Target, a metal-binding protein from Alphaproteobacteria (possibly a single domain of it): MKPTSALLLAFLLPALPASAQEIKVHLSPTCGCCKAWVRHLEQAGFTPRVVESSDMAAIKRVTGVPDKVQSCHTAVVEGYFVEGHVPASDIRKLLKGRPAALGLAVPDMPVGSPGMEVPGVTPDKFETLLIGADGQTRVYGKH

Starting design, a 74-residue minibinder: PSEREVKLIRAQRQINLFIVEVKSKIEAYARAIERAKRSGKNSKERIREIIEELIAEIIADFRELVVDVIRELQ

Predicted structure:
Amino acid sequence: MKPTSALLLAFLLPALPASAQEIKVHLSPTCGCCKAWVRHLEQAGFTPRVVESSDMAAIKRVTGVPDKVQSCHTAVVEGYFVEGHVPASDIRKLLKGRPAALGLAVPDMPVGSPGMEVPGVTPDKFETLLIGADGQTRVYGKH
Amino acid sequence: PSEREVKLIRAQRQINLFIVEVKSKIEAYARAIERAKRSGKNSKERIREIIEELIAEIIADFRELVVDVIRELQ
Repeated sequence: MKPTSALLLAFLLPALPASAQEIKVHLSPTCGCCKAWVRHLEQAGFTPRVVESSDMAAIKRVTGVPDKVQSCHTAVVEGYFVEGHVPASDIRKLLKGRPAALGLAVPDMPVGSPGMEVPGVTPDKFETLLIGADGQTRVYGKH
Repeated sequence: PSEREVKLIRAQRQINLFIVEVKSKIEAYARAIERAKRSGKNSKERIREIIEELIAEIIADFRELVVDVIRELQ
């Protein structure tokens, strides 16, 4: 038996992939920046599952996203909401730390946040907020 | 609020979201059934297929919810 054949089999049997973290993303079908954010999550190794909605207000209401931190899309991961263009690094921090909170938000659509990059335009500074059960917000990440 | 209280809030919100999603799915499938009725031939078989798909999707969604809620409350 030639050792060359055994080496070729080893290259054809990749290690079982670790289960990528699934994130359910509710978005309006016409939202282009929402889809760009979904691509950002994919590039960061998450597995986004898009759920299109014609009534995003209902999604935000039942998910409990406070009015003042709302954005174009609402995601849910491991019971946390993730509102708006939150960087994937902040989502990983959330899932590692698992704080006693409801979720994360980046209010509105800051230019330069993930999915809101504009070539030739200086990115805005923005913050990811941690949303407590009492409705209080705290800075979670500075960007 | 305590960590347990926050987990209960998140679990309740996951249940509420599931209810909204199921309602939306049922409404979409009801429209599909109406379209199949108007198409005429093979409508009975087509309607049965639509209903079977709806039931399978709701069951899958419910199983996912149960796993998520149990995980939340651990």

The site on the target comprised a helical stretch bearing Ile59, Val62 and Thr63, strands bearing Glu22, Lys24, His26, Arg49, Tyr80 and Leu102, and the surrounding loops. The binder's first helix lay across this surface, and its second helix reached target Arg49. Structures and effects on binding were all predicted computationally, and none was measured. Each mutant was made from the current lead, initially the starting design, and compared with it.

## Mutant 1: L17H

Binder Leu17, in the first helix, rested against target His26, Ile59 and Val62. With L17H, predicted engagement with the target faded sharply, and the replacement was discarded. The mutant could not be placed reliably on the target. A polar imidazole ring was probably a poor substitute for leucine against this largely nonpolar patch.

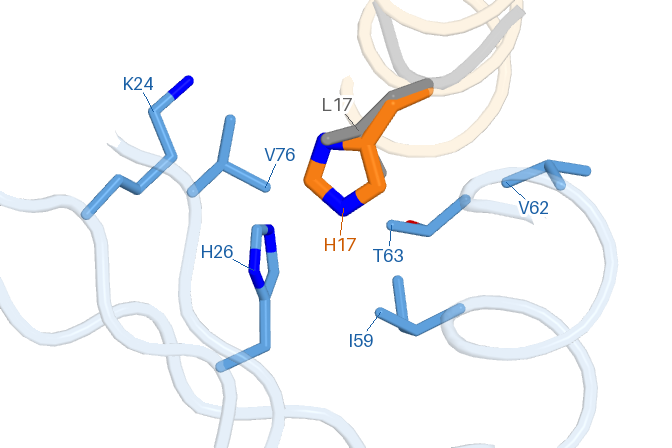
L17H overlaid on the earlier design's pose near target His26, Ile59 and Val62, with the old side chain in gray, the new one in orange and target residues in blue. These views use one predicted model apiece and draw its polar contacts as dashes; the text follows the consensus of the predictions, so the two can differ.

## Mutant 2: S24L

Binder Ser24, farther along the first helix, had no consistent contact with the target. Computationally, the binder carrying S24L bound more favorably than the current lead, and it took over that role. Leu24 lay against Asp55 in a target loop. The longer side chain presumably covered surface that serine could not reach, since even a charged residue offers carbon atoms for packing.

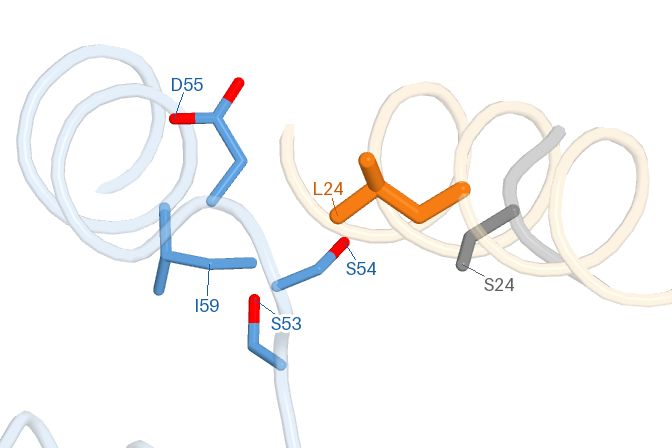
S24L beside target Ser53, Ser54, Asp55 and Ile59.

## Mutant 3: R13I

Binder Arg13, in the first helix, leaned on target Gly64 and hydrogen-bonded to its backbone. The binder carrying R13I roughly matched the current lead in modelled binding and was not kept. Ile13 instead contacted target Thr63 and Leu102, suggesting that new nonpolar packing offset the lost hydrogen bond.

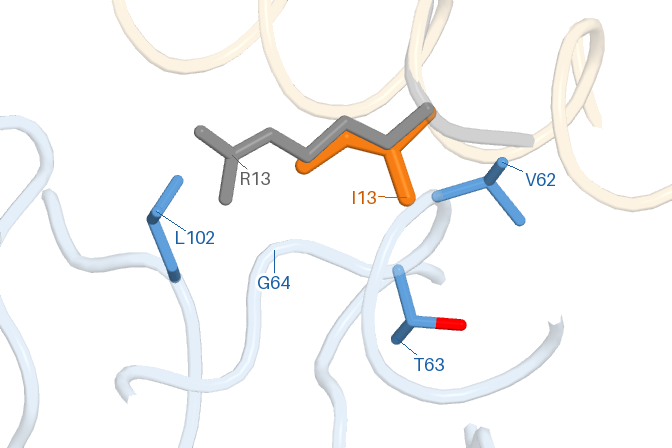
R13I with target Val62, Thr63, Gly64 and Leu102.

## Mutant 4: V6S

Binder Val6, early in the first helix, sat against the target loop residues Ala100 and Ala101. The V6S mutant was predicted to bind less strongly, so valine was retained. Ser6 kept only the Ala100 contact, although binder Arg13 gained one with target Thr63. The small, polar serine probably covered the two alanines less well than valine had.

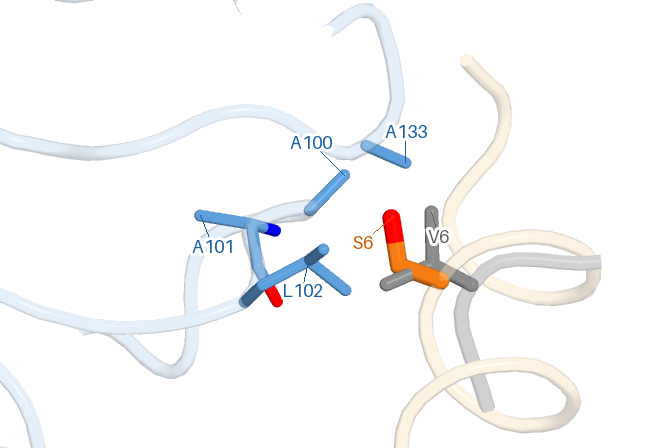
V6S near target Ala100, Ala101, Leu102 and Ala133.

## Mutant 5: E21S

Binder Glu21, in the first helix, formed a salt bridge with target Lys24 and both touched and hydrogen-bonded to target His26. Relative to the current lead, E21S lowered the computed affinity and was dropped. Ser21 only grazed target His26 and Ile59. Loss of both polar interactions likely outweighed a contact gained elsewhere, between binder Arg71 and target Glu78.

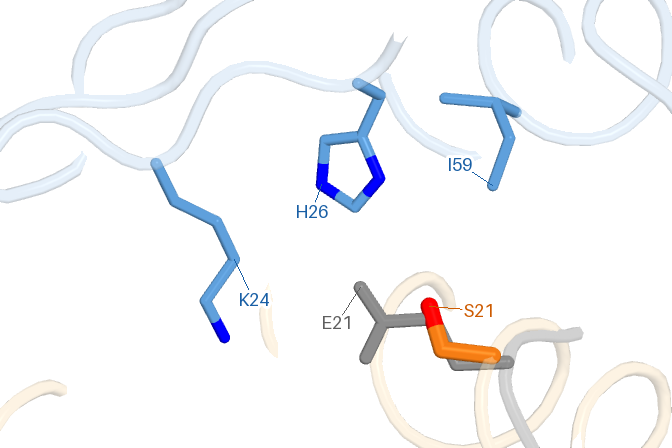
E21S with target Lys24, His26 and Ile59.

## Mutant 6: E64D

Binder Glu64, in the second helix, formed a salt bridge with target Arg49 but lay near the like charge of target Glu22. For the E64D mutant, predicted affinity held about steady, and the current lead was unchanged. The shorter Asp64 preserved the salt bridge and was no longer close to Glu22. Any relief of repulsion was apparently too small to matter.

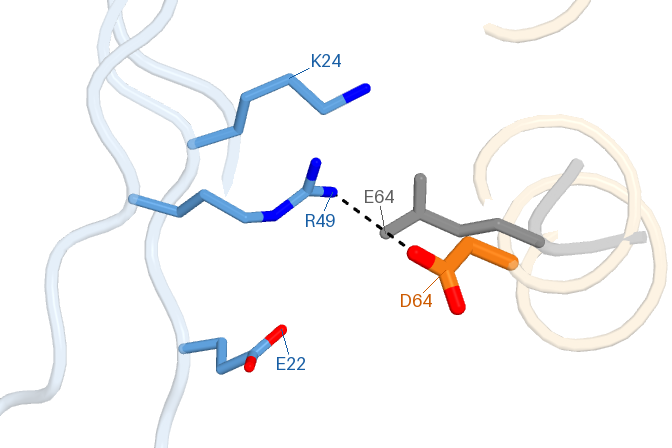
E64D near target Glu22, Lys24 and Arg49.

## Mutant 7: R13N

Binder Arg13 still touched target Gly64 and hydrogen-bonded to its backbone. With R13N, modelled engagement with the target intensified, and the S24L/R13N design became the current lead. Asn13 nestled against target Thr63 and hydrogen-bonded to that residue's backbone. Isoleucine had also reached Thr63 without a gain, so the benefit plausibly came from combining packing and a hydrogen bond in a side chain less flexible than arginine.

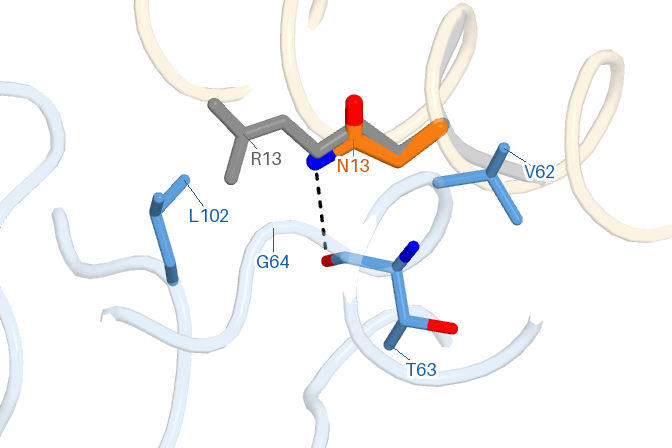
R13N beside target Val62, Thr63, Gly64 and Leu102.

## Mutant 8: E21M

In the current lead, binder Glu21 retained its salt bridge to target Lys24 and hydrogen bond to target His26. The binder carrying E21M was computed to bind less favorably and was set aside. Met21 settled against target His26 and Ile59, and binder Leu17 gained contact with target Thr63. Together with the serine result, this suggested that the carboxylate mattered more here than extra packing.

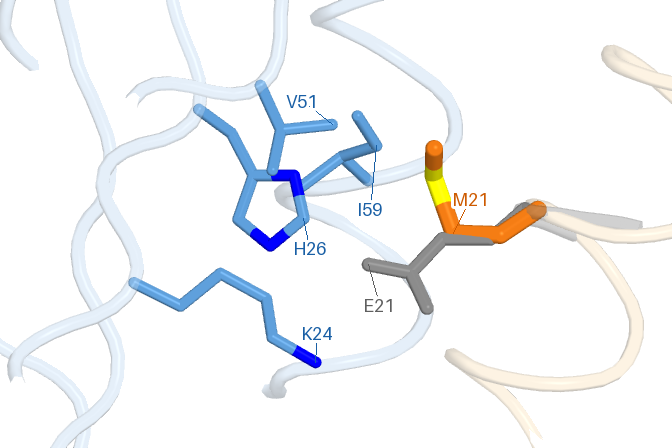
E21M with target Lys24, His26, Val51 and Ile59.

## Mutant 9: E52R

Binder Glu52, in the second helix, made no persistent contact with the target. The binder carrying E52R performed about as well as the current lead in predicted binding and was not adopted. Arg52 likewise found no lasting partner, so the charge reversal was probably too far from the interface to have an effect.

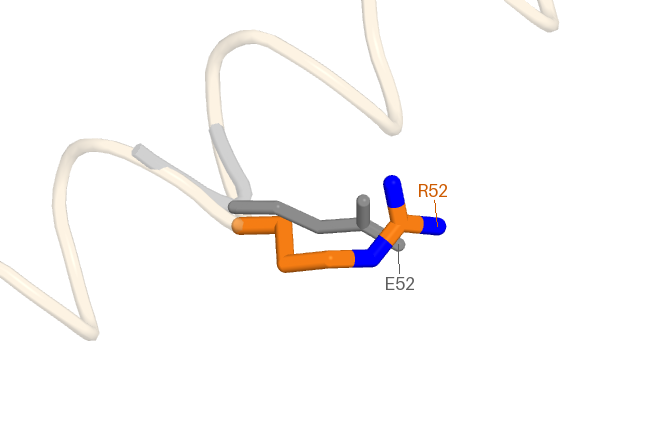
E52R, with no target residue near enough to be drawn.

## Mutant 10: L17H

Binder Leu17, still against target His26, Ile59 and Val62, was again replaced by histidine, now in the S24L/R13N background. The mutant was predicted to bind far less strongly and was rejected. Once more, no dependable binding arrangement emerged. The gains at binder positions 13 and 24 evidently could not compensate for disturbing this patch.

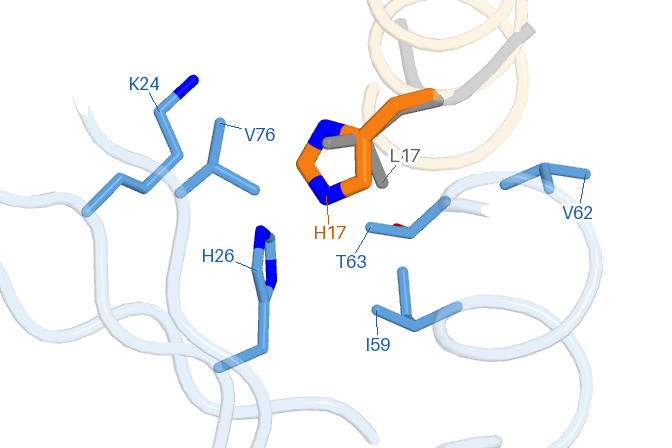
L17H among target Lys24, His26, Ile59, Val62, Thr63 and Val76.

## Mutant 11: L17Q

L17Q put a flexible amide side chain where binder Leu17 met target His26, Ile59 and Val62. Against the current lead, it greatly lowered the expected affinity and was not carried forward. The mutant's position on the target was too uncertain to assign contacts. Burying an amide beside aliphatic residues would likely sacrifice hydrogen bonds to water with little in return.

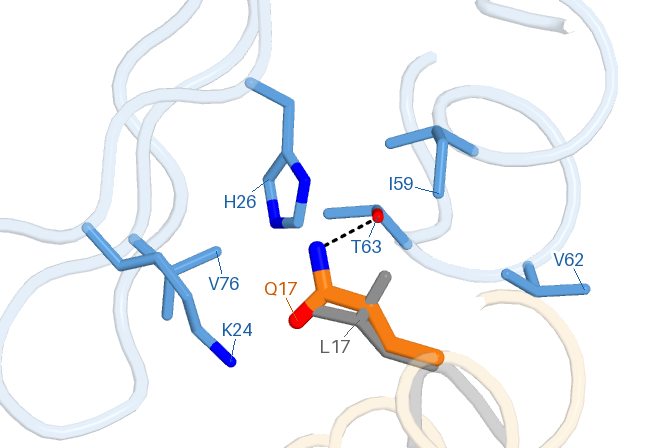
L17Q near target His26, Ile59, Val62 and Thr63.

## Mutant 12: L17F

L17F exchanged the same binder leucine, which contacted target His26, Ile59 and Val62, for a larger nonpolar residue. Computed affinity declined steeply, and leucine stayed. No well-defined complex was obtained. Hydrophobicity alone therefore seemed insufficient, and all three replacements at this position were consistent with a patch that suited leucine's size and shape as well as its nonpolar character.

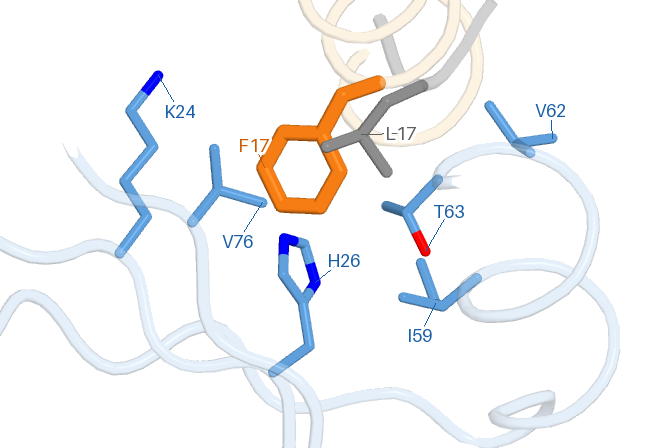
L17F with target His26, Ile59, Val62 and Val76.

## Mutant 13: R71H

Binder Arg71, near the end of the second helix, only brushed target Glu78. With R71H, predicted engagement remained about level, and the current lead stood. His71 made glancing contact with target Glu78 and Arg98. Neither side chain appeared to contribute much at this edge of the interface.

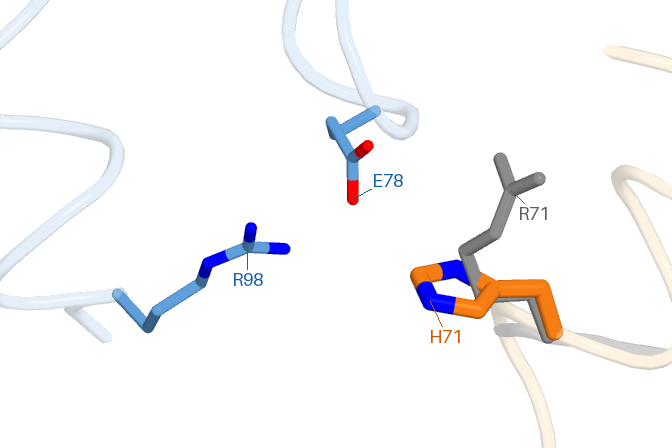
R71H beside target Glu78 and Arg98.

## Mutant 14: R10G

Binder Arg10, in the first helix, lay along target Gly79, Tyr80 and Leu102 and hydrogen-bonded to the backbone of target Ala101. Computationally, the binder carrying R10G bound far less favorably than the current lead and was discarded. Its placement on the target was unresolved. Glycine removed the whole side chain, presumably forfeiting these interactions, and may also have loosened the helix.

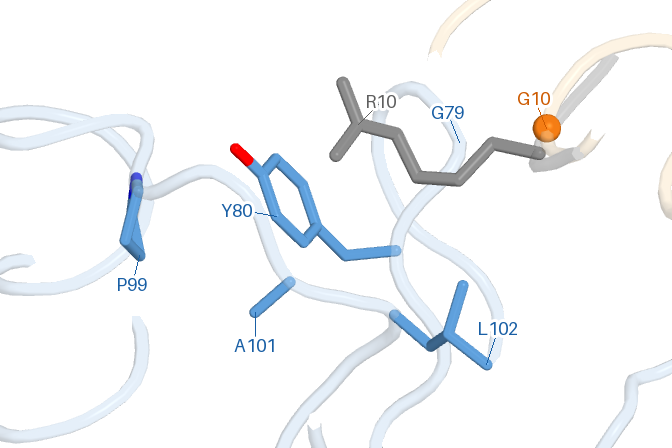
R10G overlaid on the earlier design's pose, with target Gly79, Tyr80, Ala101 and Leu102.

## Mutant 15: R10Y

R10Y introduced an aromatic ring where binder Arg10 met target Gly79, Tyr80, Leu102 and the Ala101 backbone. This mutant fell far short of the current lead in modelled binding, so arginine was kept. No trustworthy contacts could be assigned. Because neither glycine nor a bulky ring was tolerated, the position likely depended on arginine's long, flexible stem and hydrogen-bond-donating tip.

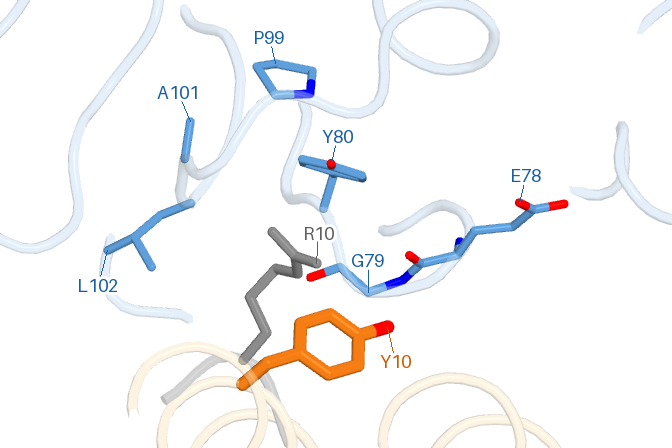
R10Y overlaid on the earlier design's pose, with target Glu78, Gly79, Tyr80, Ala101 and Leu102.

## Mutant 16: E72I

Binder Glu72, in the second helix, made only marginal contact with target Glu78 and Gly79. The E72I mutant was predicted to bind about as strongly as the current lead and was not retained. Ile72 rested more fully against target Gly79, but this peripheral contact seemed to add little.

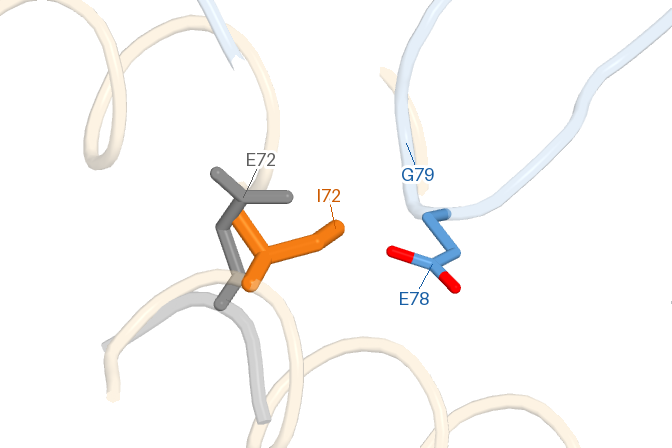
E72I beside target Glu78 and Gly79.

## Final design and target preferences

The best design carried S24L/R13N. It was predicted to bind far better than the starting design, and its interface was modelled with confidence.

Final sequence: PSEREVKLIRAQNQINLFIVEVKLKIEAYARAIERAKRSGKNSKERIREIIEELIAEIIADFRELVVDVIRELQ

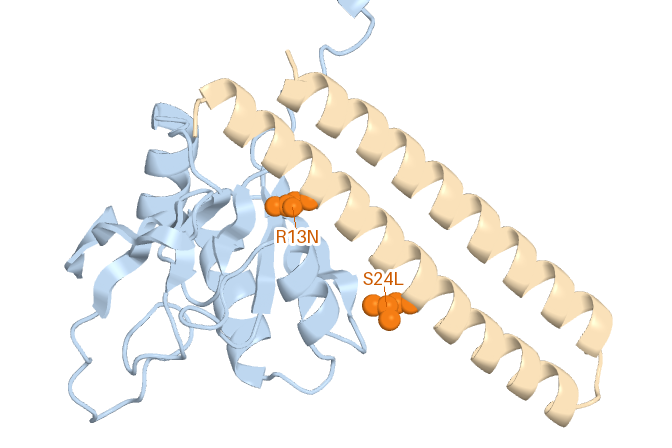
The final complex, with the target in pale blue, the binder in pale orange and the side chains changed by S24L/R13N as orange spheres.

The predictions favored a binder whose first helix carried most of the interface, anchored by Leu17 and Arg10. Position 17 called for a branched aliphatic side chain against target His26, Ile59 and Val62. Position 10 called for arginine, lying along target Gly79, Tyr80 and Leu102 and reaching the Ala101 backbone. Around these anchors, the preferred binder residues were a nonpolar Val6 over target Ala100 and Ala101, an acidic Glu21 paired with target Lys24 and His26, a short amide, Asn13, bonded to the backbone of target Thr63, and Leu24, long enough to reach target Asp55.

The predictions argued strongly against histidine, glutamine or phenylalanine at binder position 17 and glycine or tyrosine at position 10. They also disfavored serine at position 6 and loss of the carboxylate at position 21, even in exchange for more packing. The single replacements tried at positions 52, 64, 71 and 72 of the second helix made little difference. Overall, the predictions favored preserving the first helix's anchors while fitting the nearby side chains on the same face more closely to the target.